Designing a minibinder against UDP-glycosyltransferase 83A1

Our target is UDP-glycosyltransferase 83A1, from the Pentapetalae group of flowering plants. The site combines an exposed strand edge with neighbouring helices and loops.

Here is the target: MEHQLASQESRPHVLAVPFPAQGHVMPLMKLCQKIANRGIKVTFVNAEHIHAKLLVAMSDEDKKQHCIELTSIPDGLQTEEDRKKGLVESLRRTYPRNLTRLIEKINFENSDEKISCVIADTPLIGLIHDVPQKMGAELVAFQFGAAADIALVLQIPKLIQDGSLDTNGFAMKSDLISLSNEIPEWRRK

And here is the starting binder, 64 residues long: EPNFIFIFFDFDPDFTEETFRRFEKRYYEFIEEKGYDPKAVTILLTLLKISREVFDELLKKRKK

The predicted pose of the binder on its target:
Amino acid sequence: MEHQLASQESRPHVLAVPFPAQGHVMPLMKLCQKIANRGIKVTFVNAEHIHAKLLVAMSDEDKKQHCIELTSIPDGLQTEEDRKKGLVESLRRTYPRNLTRLIEKINFENSDEKISCVIADTPLIGLIHDVPQKMGAELVAFQFGAAADIALVLQIPKLIQDGSLDTNGFAMKSDLISLSNEIPEWRRK
Amino acid sequence: EPNFIFIFFDFDPDFTEETFRRFEKRYYEFIEEKGYDPKAVTILLTLLKISREVFDELLKKRKK
């Protein structure tokens, strides 16, 4: 009797958003594979040029048996030279709008399996944090670098509420990751 | 109020079983305090279980 609950309640649905740079996509994809294997619906969003590269690299068998819905959004840039100069600034202008439109489309097309949670790489949090909130979804920051103090990290929402951190607390952490001698160089790649 | 939680996929070499248990305890307390809807709770608990599995695998690799 209780095993009919999943067929009546529909699956939880996650939108996964990696930072669109070398070294960020595969760690989050591996997490998403584990999530999908546990019966959670996953939509994985890449920048368009990365999405195209991913599809070329996938075997035909992987494409046919893939549990994760793959999709893409523009990053506002056309060339790798432009990305080297201004990726983050372009993402700040484009990703909030493009993710909002994408979530609206997904939720309209899947009214019984709406996005309940957005999992985004930590560098994106400061850029897109308003999007899940206004769309009624929870936001999870995916951190692939070392954490200095796990208890403090879990208190960041309370610290922002209490006024102990500015409203861009995640942007400050992202800057520290960019500057860090304390994070192994291989994790930055 | 902000509704977000950190999830770790890679851990500091000094991250210990004791540190992970403090993370797990705080994570459960945070979920209970916030009162997330059932689908969100399912996702969040699944993420914690995966984090535990990843951490255990990394501990084995560090020890050999």
């Amino acid at each position: 009797m209780e095993h009919q609950l999943a067929s009546q309640e529909s699956r939880p649905h996650v939108l996964a958003v990696p930072f669109p740079a070398q070294g960020h996509v595969m760690p989050l994809m591996k997490l998403c594979q584990k999530i999908a294997n546990r019966g959670i619906k996953v939509t994985f969003v890449n920048a368009e040029h990365i999405h195209a590269k991913l599809l070329v690299a996938m075997s035909d068998e992987d494409k046919k048996q893939h549990c994760i819905e793959l999709t893409s959004i523009p990053d506002g840039l056309q060339t790798e030279e432009d990305r080297k100069k201004g990726l983050v600034e372009s993402l700040r202008r484009t990703y909030p709008r493009n993710l909002t439109r994408l979530i609206e489309k997904i939720n309209f097309e899947n009214s019984d399996e709406k996005i309940s949670c957005v999992i985004a790489d930590t560098p994106l949090i400061g850029l897109i944090h308003d999007v899940p909130q206004k769309m009624g979804a929870e936001l999870v920051a995916f951190q692939f670098g070392a954490a200095a103090d796990i208890a403090l990290v879990l208190q960041i929402p309370k610290l922002i509420q209490d006024g102990s951190l500015d409203t861009n607390g995640f942007a400050m952490k992202s800057d520290l990751i960019s500057l860090s001698n304390e994070i192994p160089e291989w994790r930055r790649k | 109020e902000p509704n977000f939680i950190f999830i770790f996929f890679d851990f500091d070499p000094d991250f210990t079983e004791e540190t992970f248990r403090r993370f797990e305890k705080r994570y459960y307390e945070f979920i209970e305090e916030k009162g997330y809807d059932p689908k969100a709770v399912t996702i969040l608990l699944t993420l914690l279980k995966i984090s535990r599995e990843v951490f255990d695998e990394l501990l084995k690799k560090r020890k050999k």

The binder's strand pairs with target L139, A141 and Q143. Its first helix lies near target I150 and L154, while its second covers a greasy patch around target L31, I119 and V140. All structures and binding outcomes here are computational estimates, and none has been measured. Mutations are always in the binder, and each mutant is compared with the best so far, the working design.

We begin with F4P and F23Y, and predicted binding is unchanged. Loop residue F4 packs against target L139, I156 and P157, whereas proline keeps only L139. In the first helix, tyrosine loses the faint contact of F23 with target I150. Binder P2 now reaches target H129, which may compensate. The starting binder remains the working design.

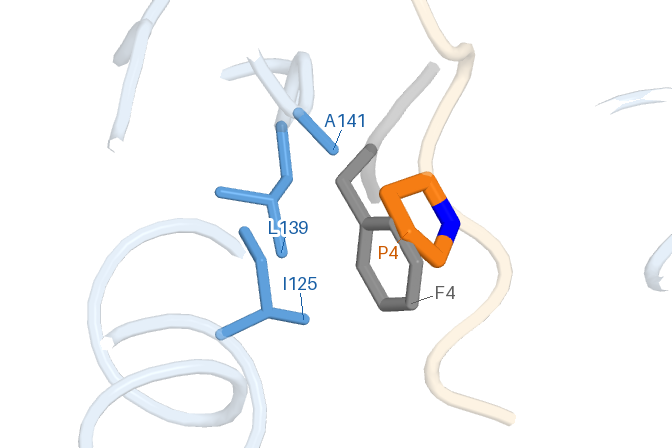
F4P near target I125, L139 and A141, with the old side chain gray, the new one orange and target residues blue. Dashes in these pictures mark polar contacts in a single prediction; the text counts only contacts that most of the models share.

With F6V and F30Y, predicted binding is improved. On the strand, F6 contacts target A141, Q143, I156 and K173; the smaller valine, well suited to strands, rests on P157. In the first helix, F30 has no lasting contact, but tyrosine's hydroxyl hydrogen-bonds to target E138. The pose shifts, and binder T19 meets target I150. Either mutation could be responsible, and both enter the working design.

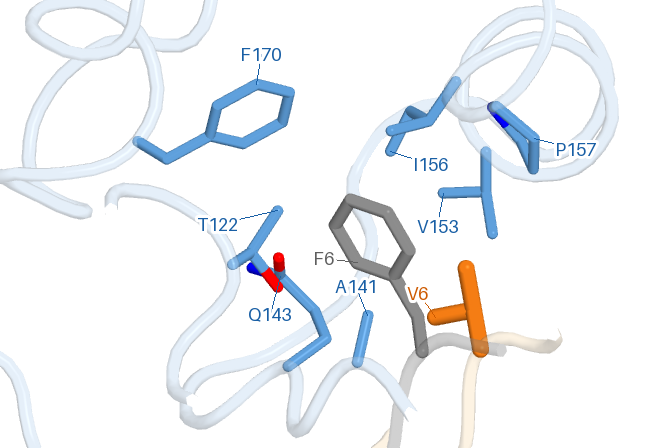
F6V among target A141, Q143, I156 and P157.

L47F with K49P comes out far behind in the prediction, with no reliable placement on the target. Both sit in the second helix, where L47 nestles against target L31, I119 and V140 and K49 has no steady partner. A ring may crowd the patch, and proline may disrupt the helix.

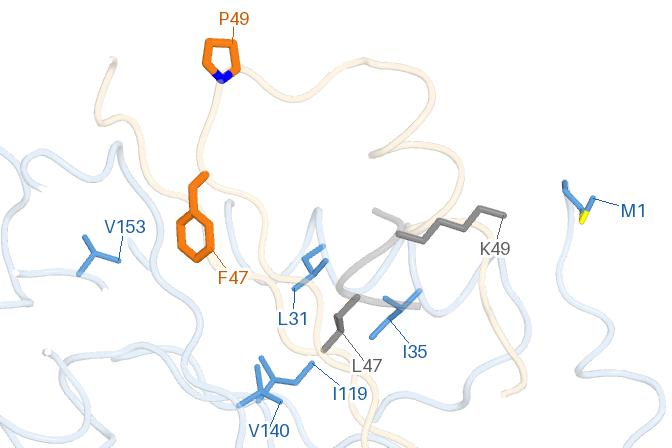
L47F and K49P laid onto the earlier pose, with target L31, I119 and V140.

F9L with Y30F scores level with the working design in the prediction, and is not kept. Leucine preserves the loop's hydrophobic contacts with target L31 and F142. Phenylalanine gives up the hydrogen bond to target E138, suggesting that bond is dispensable. Meanwhile, binder D10 gains a backbone bond to target A147, and binder I5 loses one to target L139.

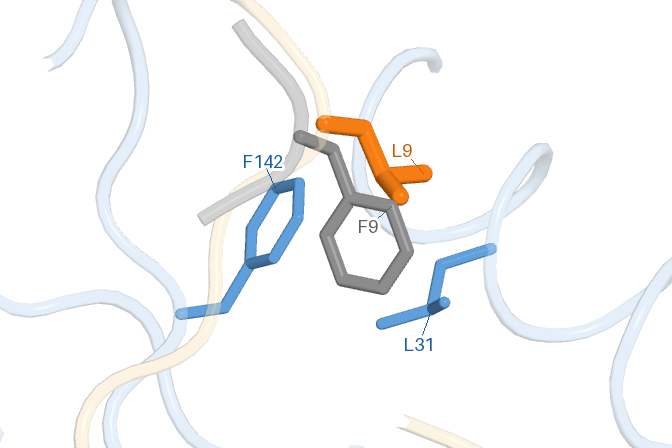
F9L beside target L31 and F142.

For E1F with D37Y, predicted affinity falls sharply, and no dependable pose emerges. These loop residues only graze the target, E1 at Q161 and D37 at S116. Two acids become aromatics, but such light contacts do not explain the loss.

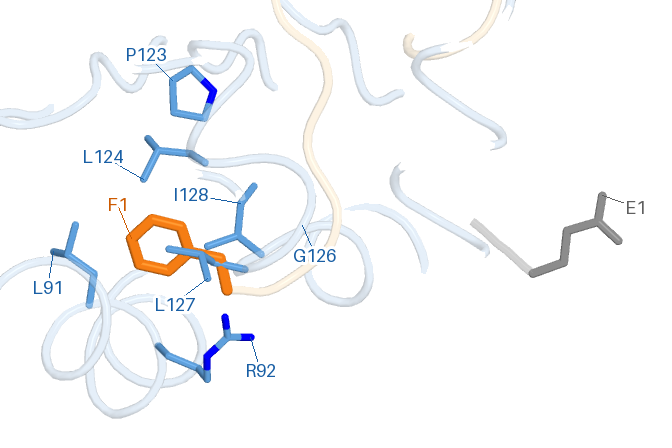
E1F laid onto the earlier pose, near target P123, L124 and L127.

D37E with T46P makes the modelled interaction much weaker, leaving its geometry uncertain. Glutamate retains the charge beside target S116. T46 leans on target R38 and I40 from the second helix, where proline, unable to donate a backbone hydrogen bond, is a plausible culprit.

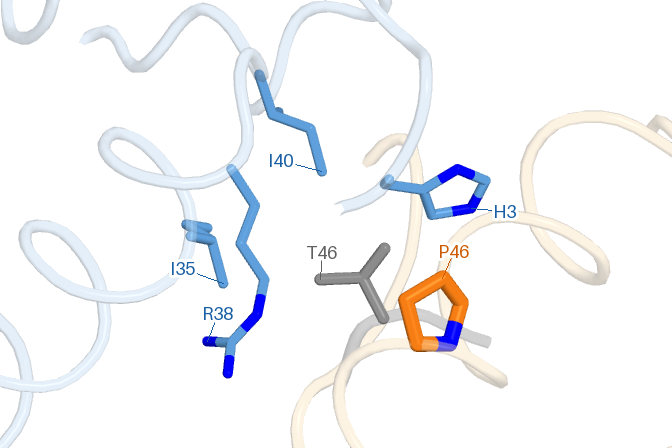
T46P laid onto the earlier pose, near target R38 and I40.

Combine D10N, T46S and L47P, and predicted binding is greatly reduced, with no convincing complex. D10 loses its charge next to target G145, and T46 loses a methyl group by target R38 and I40. Proline at 47 probably costs both hydrophobic packing and helical regularity, though the effects cannot be separated.

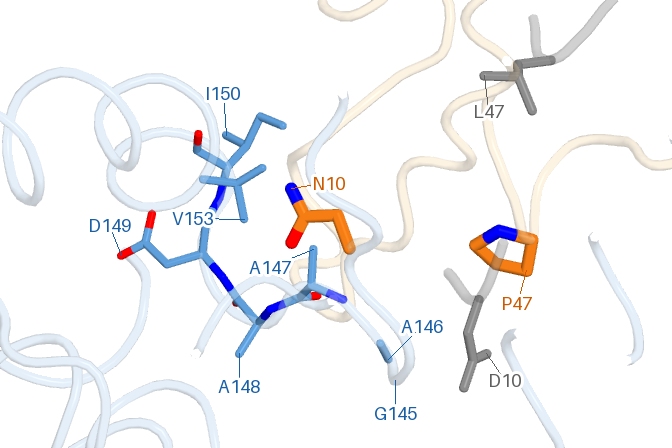
L47P and D10N laid onto the earlier pose, with target G145, A146 and A147.

The mutant carrying I7V, D14N and L47E scores far below the working design in the prediction and cannot be docked reliably. I7 touches target V140 and makes backbone bonds to A141 and Q143, which valine could in principle retain. Loop residue D14 has no stable contact. Burying glutamate against target L31, I119 and V140 seems the likeliest cost.

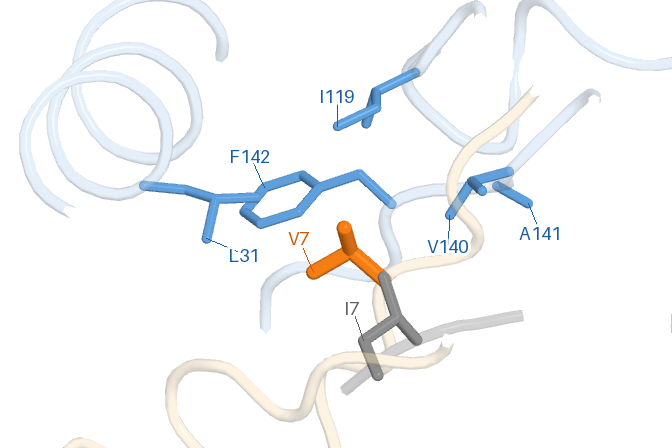
I7V laid onto the earlier pose, by target V140, A141 and F142.

With F8M, I43T and K49E, predicted affinity holds steady. In the loop, methionine keeps the contact of F8 with target V153 but drops Q143. In the second helix, threonine keeps those of I43 with target V14 and C117 but drops P12 and I40. Glutamate brushes target R38. New packing of binder P2 on target P157 and binder F4 on target I160 may offset the losses. The working design stays.

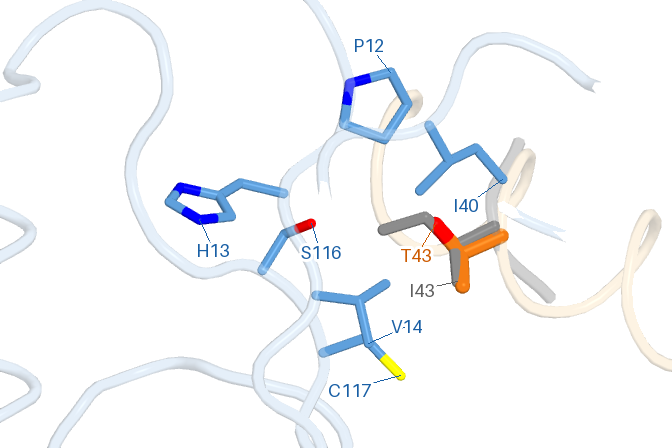
I43T among target P12, V14, I40 and C117.

L47T with E53P leaves predicted binding much weaker and the pose unresolved. Threonine is short and polar for the patch at target L31, I119 and V140. Proline removes the acid that forms a salt bridge with target R38, and may also bend the helix.

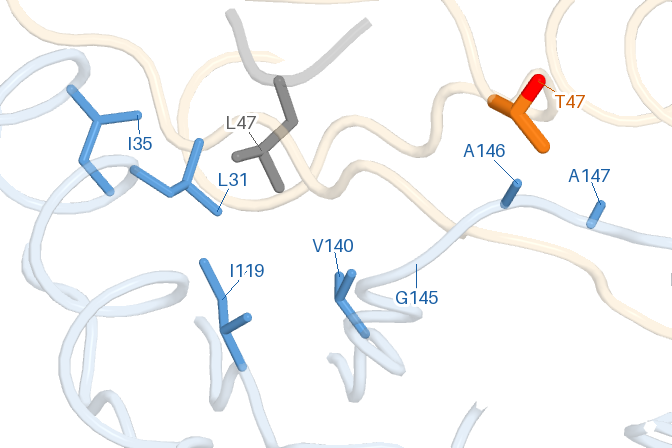
L47T laid onto the earlier pose, near target L31, I119 and V140.

Next, L44F with K49F falls far behind in the prediction, without a credible pose. L44 only skims target E138 and V140, and K49 has no regular partner. Two added rings might disturb the second helix's packing, but the contacts offer no clear explanation.

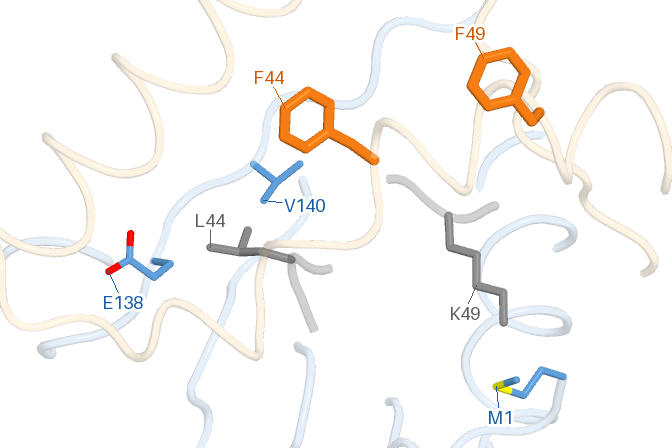
K49F and L44F laid onto the earlier pose, with target E138 and V140.

For I43V, I50F and E53S, the modelled interaction weakens drastically, and placement is uncertain. I50 fits among target L31, K34, I35 and R38, where a ring may be too bulky. Serine cannot form the salt bridge with target R38. Valine trims position 43, but similarly small threonine was tolerated there, so suspicion falls more on the other two.

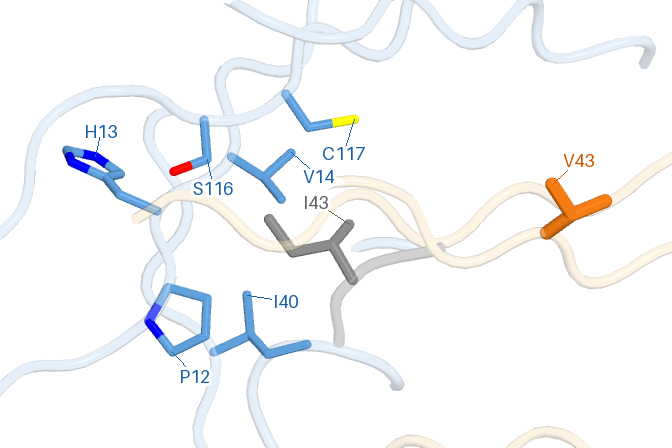
I43V laid onto the earlier pose, among target P12, V14, I40 and C117.

F9Y, A40G and I43V together cut predicted affinity steeply, and no pose is trustworthy. Tyrosine brings a hydroxyl to a spot by target L31 and F142 that accepts nonpolar phenylalanine or leucine. A40 lightly touches target S116 and E138, and glycine could loosen its helix. Valine's share is again unknown.

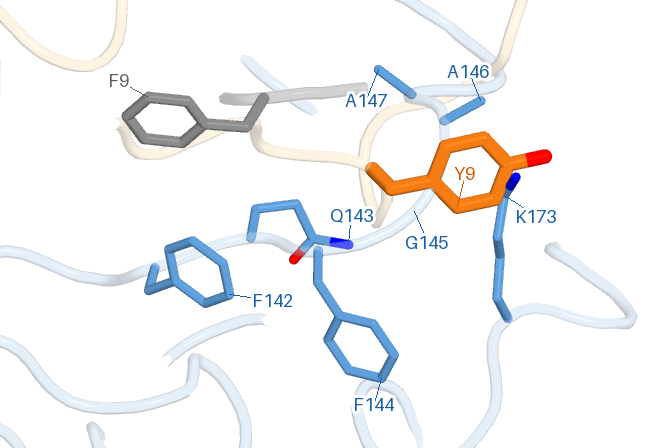
F9Y laid onto the earlier pose, near target F142, Q143 and F144.

D14Q with L47F also scores far below in the prediction, with no settled binding mode. Since D14 makes no persistent contact, crowding at target L31, I119 and V140 is the more likely cause. Every replacement of L47 has accompanied a large predicted loss, although none was made alone.

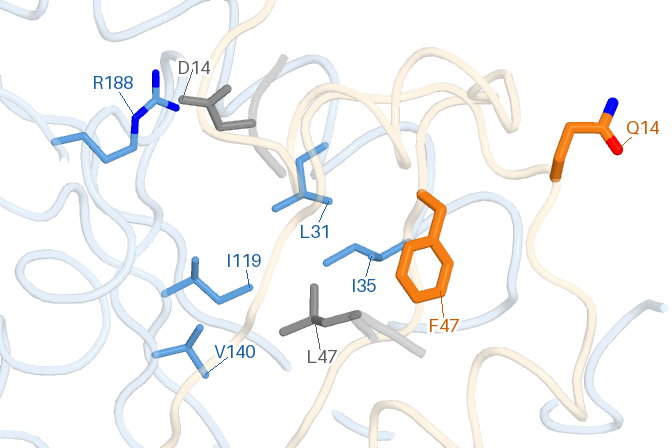
L47F and D14Q laid onto the earlier pose, with target L31, I119 and V140.

Y36L, T42R and V54N come out ahead in the prediction. Loop residue Y36 has no steady contact in the working design, whereas leucine packs against target E138. In the second helix, arginine maintains the contact of T42 with target P12, and asparagine's amide hydrogen-bonds to target K34, where V54 had no partner. Binder V6 and F8 also gain packing on target A141 and A147, respectively. No single mutation can claim the credit, and all three are kept.

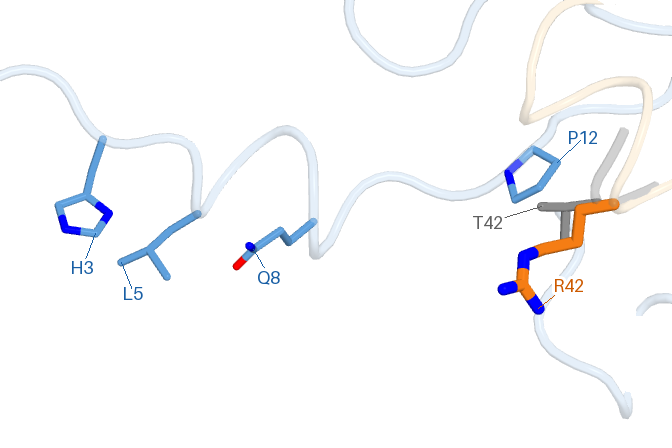
T42R near target H3, L5, Q8 and P12.

This mutant is the best overall. It carries F6V, F30Y, Y36L, T42R and V54N, has a confidently modelled interface, and scores above the starting binder in the prediction.

Its sequence is: EPNFIVIFFDFDPDFTEETFRRFEKRYYEYIEEKGLDPKAVRILLTLLKISRENFDELLKKRKK

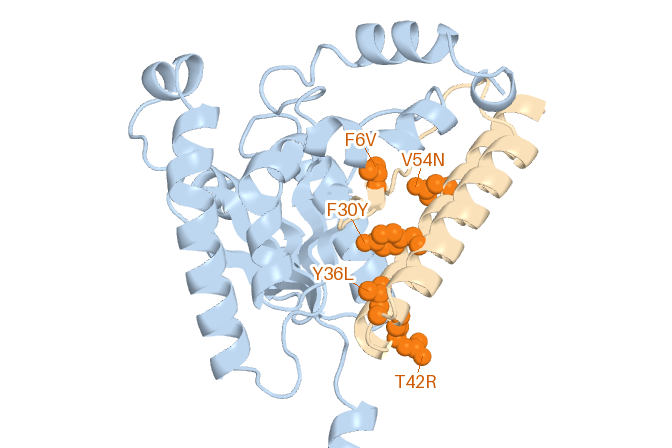
The final complex, with the target pale blue, the binder pale orange and side chains changed from the start as orange spheres.

So what does this target want? The predictions favor a strand whose backbone, at binder I5 and I7, pairs with target L139, A141 and Q143, with compact valine at 6 and a nonpolar residue at 9 against target L31 and F142. They favor an intact second helix presenting aliphatic side chains, especially L47 and I50, to the patch around target L31, while position 43 can accept threonine. Polar partners suit the rim: binder E53 for target R38, binder N54 for target K34 and, less critically, binder Y30 for target E138, which binder L36 also touches. Though these lessons come from combined mutations, the predictions argue against proline in the second helix, added rings at 47 or 50, and polar or charged residues at 47.